Q: The target is the uncharacterized protein YfhJ from Bacillus subtilis: MNMYIEKLTNLLLEKNEMISYIQAKTWVELLWSDFEATYAKAGHAYQGEKMTEKIVTQWIENYGGQLHLFQSSRNDVNDYLNQSRGLLH

The starting minibinder is: SSFSSLSSSQKKIMKKALRFYSEALRSLARSIASGEDELAEELGDDADEIVEILEDLADRYEDRADEIESLD

The predicted pose of the binder on its target:
Amino acid sequence: MNMYIEKLTNLLLEKNEMISYIQAKTWVELLWSDFEATYAKAGHAYQGEKMTEKIVTQWIENYGGQLHLFQSSRNDVNDYLNQSRGLLH
Amino acid sequence: SSFSSLSSSQKKIMKKALRFYSEALRSLARSIASGEDELAEELGDDADEIVEILEDLADRYEDRADEIESLD
């Protein structure tokens, strides 16, 4: 499973030189997890994790370069973002 | 899920991140729905459902940001 997360994290780092690996991974994991949970529950349209990869890739391409504007350099902010993966429960 | 244990600085940062995340999701949804994004063509018949998912996530993230703001 983490192959998608690692690939997308590296893609985000290519698009944004102002964020750390941990920051990039946090953003990717948040979107991936929340999209997958919602998409898998939809049933009819679920086409597997490759569709989620396409959506997250496009999100990174469109908005990844702006993420540093909304993050702190502190690791504790990244920890809070990572801990918030369940915000959509 | 409660944000009451966060400091004022952490709440401010988290609210901004959630609102940006929500706006980015809505922008992607609009781009797919309008057909401006190449992904819209690739999605084909699935595009409407993907748009609905993105808008639902955007709503939920904005709701969480509003919840944090109410703790200020």
């Amino acid at each position: 499973m983490n192959m998608y997360i690692e690939k997308l994290t590296n893609l985000l780092l290519e698009k944004n030189e102002m964020i750390s690996y941990i920051q990039a991974k946090t953003w990717v994991e948040l979107l991936w997890s929340d999209f997958e949970a919602t998409y898998a529950k939809a049933g009819h349209a679920y086409q597997g994790e490759k569709m989620t990869e396409k959506i997250v890739t496009q999100w990174i391409e469109n908005y990844g370069g702006q993420l540093h504007l909304f993050q702190s350099s502190r690791n504790d902010v990244n920890d809070y973002l990572n801990q918030s993966r369940g915000l959509l429960h | 899920s409660s944000f009451s244990s966060l400091s004022s600085s952490q709440k401010k940062i988290m609210k901004k991140a959630l609102r940006f995340y929500s706006e980015a999701l809505r922008s992607l949804a609009r781009s797919i729905a309008s057909g401006e994004d190449e992904l819209a063509e690739e999605l084909g018949d699935d595009a409407d459902e993907i748009v609905e998912i993105l808008e639902d996530l955007a709503d939920r993230y904005e709701d969480r940001a509003d919840e944090i703001e109410s703790l200020d």

A: All structures and binding effects here are predicted, not measured, and may be mistaken.

Q: The first candidate gives the binder lysine in place of Ala24 and tryptophan in place of Leu28. What happens?

A: Ala24 rests against target Trp59 and Tyr63, while Leu28 touches target Gln58 and Trp59 and hydrogen-bonds to Tyr63 through its backbone. Predicted affinity is about the same, so the starting design stays. Lys24 keeps alanine's partners, and Trp28 reaches target Ile55 but loses the hydrogen bond, perhaps an even trade.

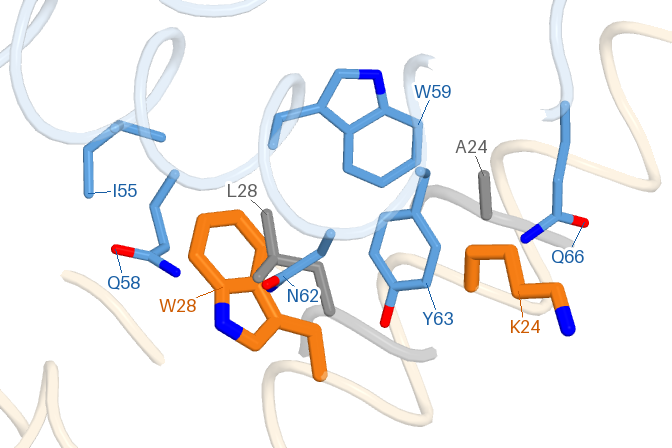
Lysine in place of Ala24 and tryptophan in place of Leu28 near target Trp59 and Tyr63, with old side chains gray, new ones orange and target residues blue. Each close-up shows one of several predicted models, with close polar atoms joined by dashes; some don't hold up in repeat predictions, and the text doesn't count them.

Q: What about arginine in place of Ala17 and threonine in place of Glu49?

A: Ala17, in the first helix, touches target Trp27, and Glu49, in the third, touches target Ala45. Predicted affinity rises, and both mutations are kept. Arg17 still meets Trp27, while Thr49 lies against target His44. These modest contact changes do not clearly explain the gain.

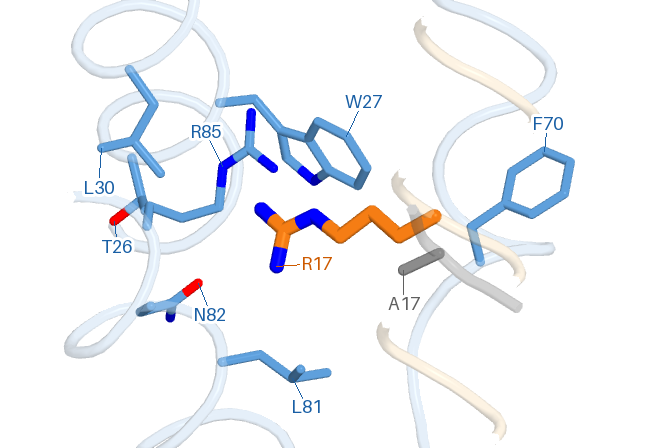
Arginine in place of Ala17, near target Trp27 and Phe70.

Q: And histidine in place of Asp46, with tyrosine in place of Arg60?

A: Asp46 touches target Gln47, and Arg60 hydrogen-bonds to target Thr38, close to the like charge of Lys41. Predicted affinity rises sharply, making this the best design so far. His46 hydrogen-bonds to Gln47 and reaches target Met51, while Tyr60 leans on target Leu88. The rings may add useful packing, though neither can be credited alone.

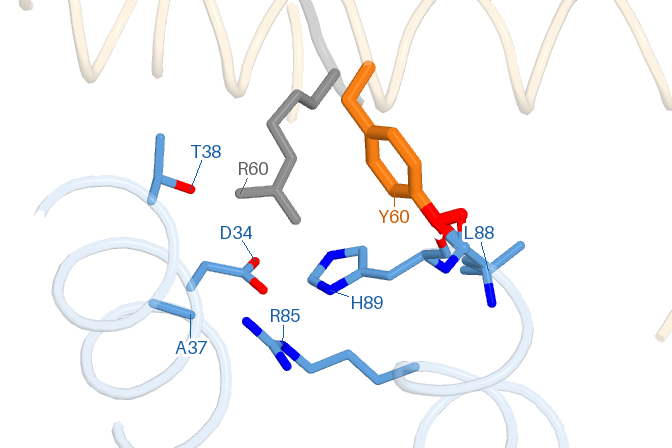
Tyrosine in place of Arg60, near target Thr38 and Leu88.

Q: How does the binder fare with leucine in place of Tyr21 and isoleucine in place of Ala24?

A: Tyr21 sits among target Trp27, Leu30, Leu31 and Trp59 and hydrogen-bonds to Asp34; Ala24 meets target Trp59 and Tyr63. Predicted affinity hardly moves, and neither mutation is kept. Leu21 touches only Trp27, while Ile24 retains alanine's partners, suggesting that some of tyrosine's contacts are dispensable.

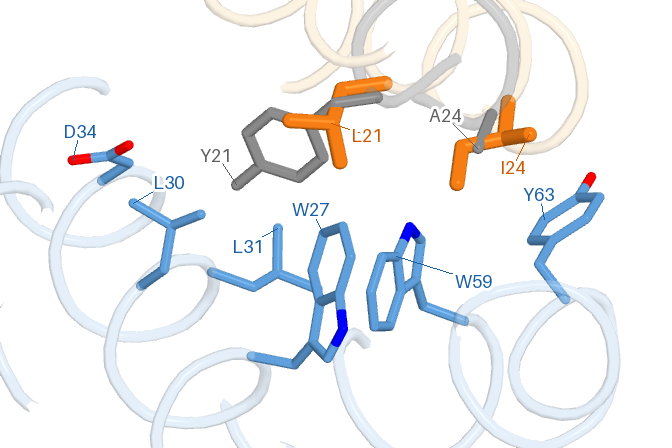
Leucine in place of Tyr21 and isoleucine in place of Ala24, near target Trp27, Trp59 and Tyr63.

Q: Suppose isoleucine in place of Ala24 comes with glutamate in place of Tyr60?

A: Ala24 lies against target Trp59 and Tyr63, and Tyr60 against target Leu88. Predicted affinity falls, so the candidate is dropped. Ile24 holds the same partners, but Glu60 only grazes target Lys41. Since isoleucine is tolerated in the previous candidate, the likelier cause is glutamate, which gives up packing without finding a firm replacement.

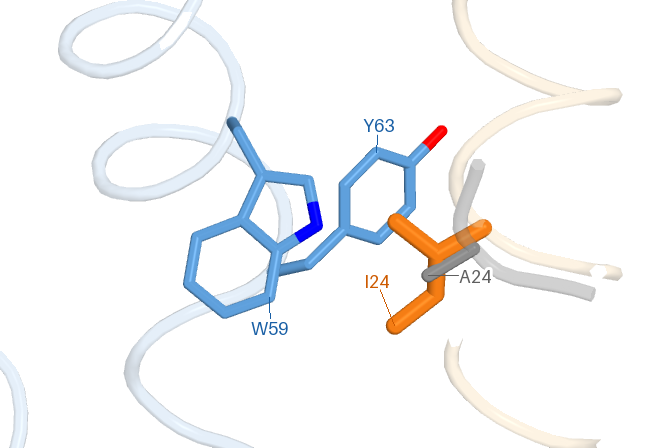
Isoleucine in place of Ala24, beside target Trp59 and Tyr63.

Q: What comes of aspartate in place of Ser27 and phenylalanine in place of His46?

A: Ser27 hydrogen-bonds to target Tyr63, while His46 hydrogen-bonds to target Gln47 and touches Met51. Predicted affinity is lower, and the pair is set aside. Asp27 preserves the bond to Tyr63, whereas Phe46 merely rests against Gln47. A wholly nonpolar ring may be a poor neighbor for that amide.

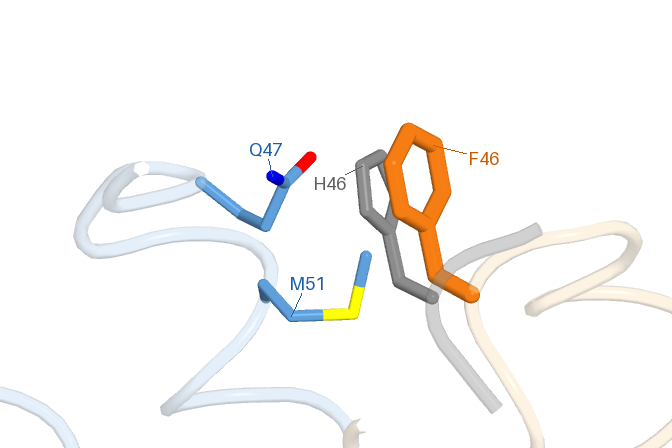
Phenylalanine in place of His46, beside target Gln47 and Met51.

Q: How about arginine in place of Lys16 and threonine in place of Leu25?

A: Lys16 only brushes target Phe70, as Leu25 does target Leu31 and Trp59. Predicted affinity is higher, and both mutations carry forward. Arg16 remains loosely beside target Leu69 and Phe70, while Thr25 hydrogen-bonds to Trp59. Offering the tryptophan a small polar partner may help, although that effect is not isolated.

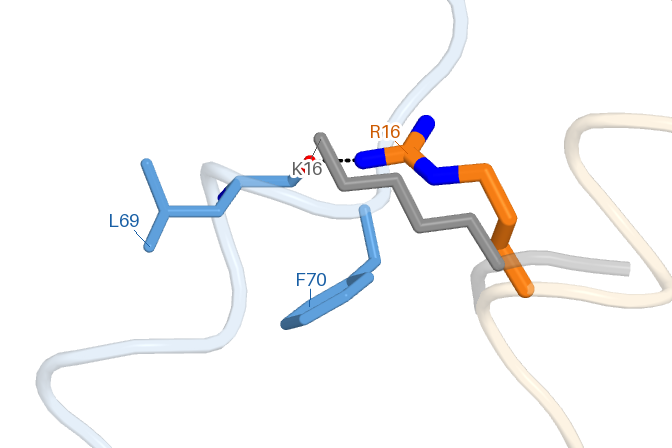
Arginine in place of Lys16, near target Leu69 and Phe70.

Q: What do methionine in place of Arg17 and glutamate in place of Thr49 do?

A: Arg17 now hydrogen-bonds to the backbone of target Phe70, and Thr49 touches target His44. With predicted affinity essentially level, the best design so far stands. Met17 nestles against target Phe70 and Leu81, and Glu49 still meets His44. Nonpolar packing may compensate for the lost bond.

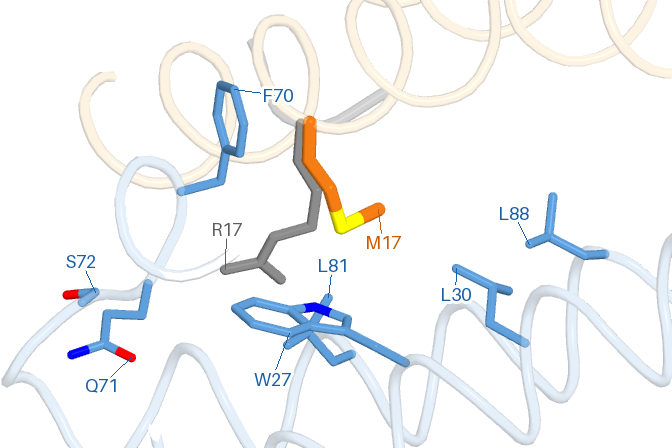
Methionine in place of Arg17, near target Phe70 and Leu81.

Q: What if leucine in place of Tyr21 is paired with aspartate in place of Ser27?

A: Here Tyr21 contacts target Trp27 and Trp59, hydrogen-bonding to the former, and Ser27 touches target Tyr63. Predicted affinity rises, giving a new best design so far. Leu21 meets both tryptophans, and Asp27 hydrogen-bonds to Tyr63. Leucine plausibly supplies enough packing while the carboxylate suits the tyrosine hydroxyl. Both mutations appear in earlier discarded candidates, so their surroundings seem to matter.

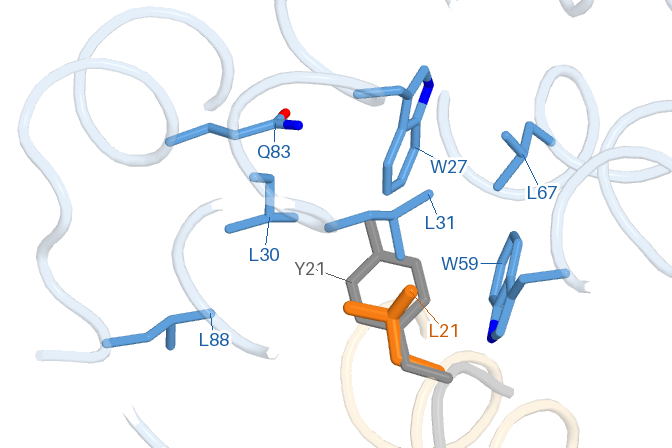
Leucine in place of Tyr21, near target Trp27 and Trp59.

Q: And methionine in place of Thr25, with arginine in place of Leu57?

A: Thr25 hydrogen-bonds to target Trp59, and Leu57 lies across target Asp34, Phe35 and Thr38. Predicted affinity falls steeply, and both mutations are discarded. Met25 touches Trp59 without the bond. Arg57 forms a salt bridge with Asp34 and a hydrogen bond to Thr38 but leaves Phe35. Those bonds may not repay the cost of partly burying a charge, though methionine could share the blame.

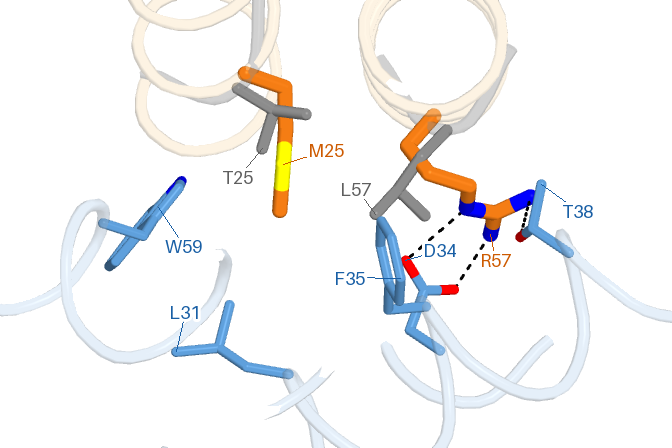
Arginine in place of Leu57 and methionine in place of Thr25, near target Asp34, Phe35 and Trp59.

Q: What happens with tyrosine in place of Ile13 and lysine in place of Tyr60?

A: Ile13 has no consistent target partner, while Tyr60 touches target Leu88 and His89 and hydrogen-bonds to their backbone. Predicted affinity is little changed, so neither is adopted. Tyr13 hydrogen-bonds to the target backbone from Phe70 to Ser72 and reaches Val77; Lys60 retains only Leu88. A gain at one site may offset a loss at the other, or both may matter little.

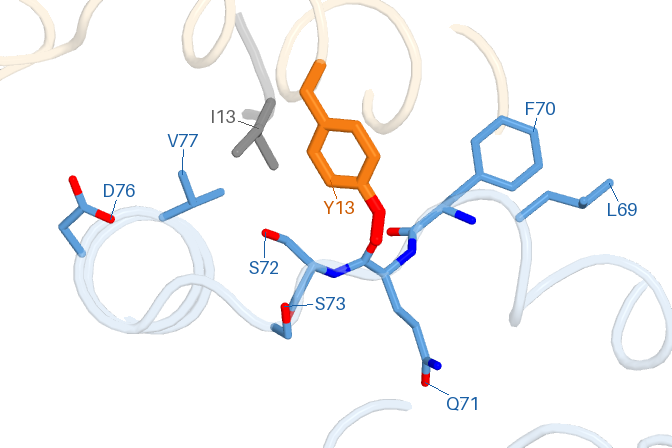
Tyrosine in place of Ile13, near target Phe70, Gln71, Ser72 and Val77.

Q: How do glutamine in place of Arg17 and valine in place of Ile53 compare?

A: Arg17 touches target Trp27, bonds to the Phe70 backbone and forms a salt bridge with Asp79. Ile53 sits against target Phe35, Thr38 and Tyr39. Predicted affinity holds roughly steady, and the best design so far remains. Gln17 hydrogen-bonds to target Asp79 and the backbone of Phe70, Tyr80 and Leu81, perhaps replacing the salt bridge. The smaller Val53 keeps isoleucine's partners.

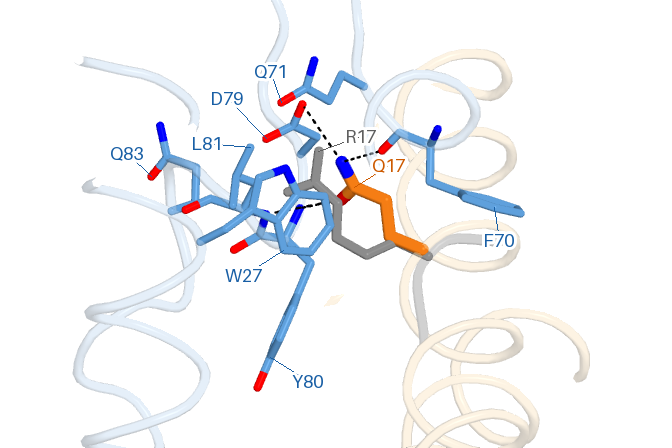
Glutamine in place of Arg17, near target Phe70, Asp79 and Tyr80.

Q: What about restoring aspartate in place of His46 and arginine in place of Tyr60?

A: His46 engages target Gln47 and Met51, and Tyr60 target Leu88 and His89. Predicted affinity is about the same, so histidine and tyrosine stay. Asp46 touches only Gln47, and Arg60 meets Leu88 while lying near target Lys41. The contacts do not explain why undoing a large earlier gain costs so little.

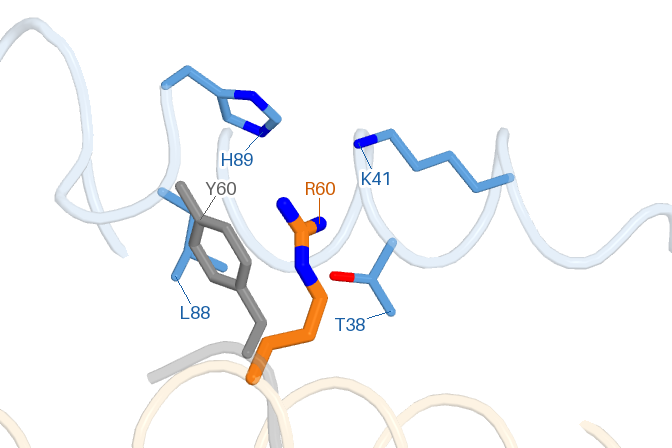
Arginine in place of Tyr60, near target Lys41 and Leu88.

Q: And serine in place of Ala24, together with arginine in place of Tyr60?

A: Ala24 touches target Trp59 and Tyr63, with a backbone hydrogen bond to the latter; Tyr60 holds target Leu88 and His89. There is no clear change in predicted affinity, and the pair is not kept. Ser24 gains a hydrogen bond to Trp59 as binder Thr25 loses its own, and Arg60 hydrogen-bonds to target Thr38 and His89. These exchanges may balance out.

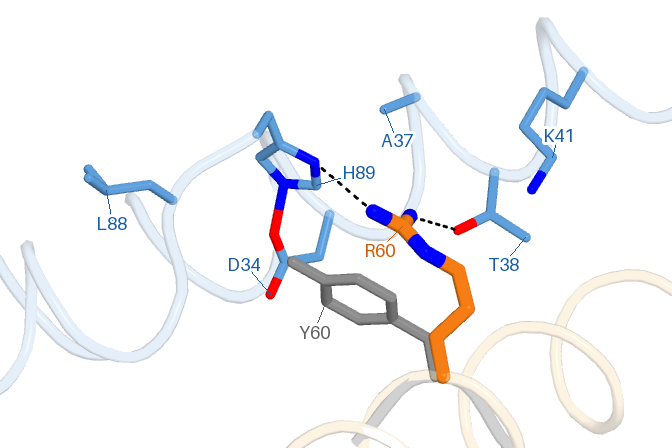
Arginine in place of Tyr60, near target Thr38, Lys41 and His89.

Q: What follows from leucine in place of Arg16 and phenylalanine in place of Ile53?

A: Arg16 hydrogen-bonds to the backbone of target Leu69, and Ile53 contacts target Phe35, Thr38 and Tyr39. Predicted affinity stays similar, and neither mutation carries forward. Leu16 just skims target Phe70, while Phe53 adds target Ile55 to its partners. The binder shifts and loses contacts elsewhere, possibly canceling any benefit from the larger ring.

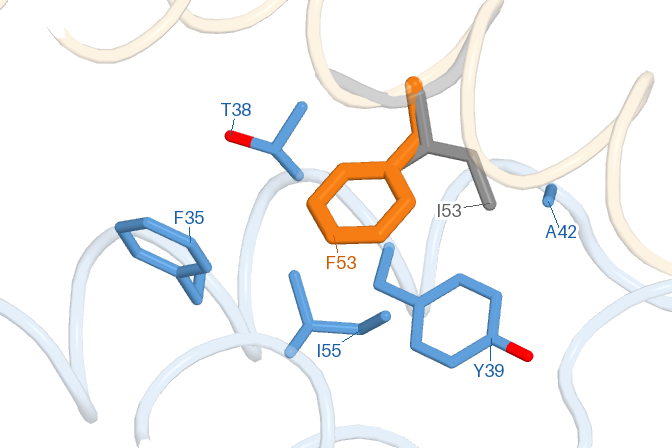
Phenylalanine in place of Ile53, near target Phe35, Tyr39 and Ile55.

Q: Which design comes out best overall?

A: The ninth candidate, whose predicted affinity is far higher than the starting design's and whose interface is modeled with confidence. It carries Arg16, Arg17, Leu21, Thr25, Asp27, His46, Thr49 and Tyr60.

Its sequence is: SSFSSLSSSQKKIMKRRLRFLSEATRDLARSIASGEDELAEELGDHADTIVEILEDLADYYEDRADEIESLD

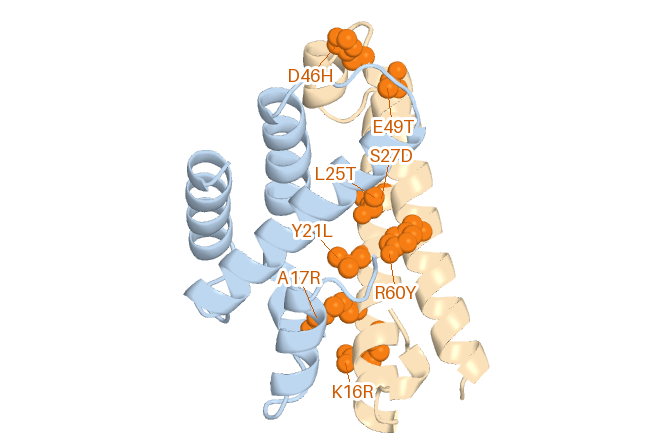
The final complex, with the target pale blue, the binder pale orange and side chains that differ from the start as orange spheres.

Q: So what does this target want from a binder?

A: The predictions favor a nonpolar core edged with hydrogen bonds. Binder Phe20, Leu21, Ala24 and Leu28 cover the target's aromatic Trp27, Trp59, Tyr63 and Phe70. Binder Leu39, Leu43, Ile50, Ile53, Leu54 and Leu57 cover the target surface around Phe35, Met51 and Ile55.

Around that core, they favor small polar binder residues at 25 and 27, facing target Trp59 and Tyr63, and a polar residue such as histidine at 46, facing target Gln47. Binder position 17 accepts several long side chains, 60 accepts tyrosine, lysine or arginine in the later designs, and 24 and 53 tolerate different sizes.

The changes to avoid appear to be glutamate at 60, phenylalanine at 46 and especially arginine at 57 with methionine at 25. Because mutations come in pairs, these individual preferences remain inferences, and extra contacts alone do not reliably raise predicted affinity.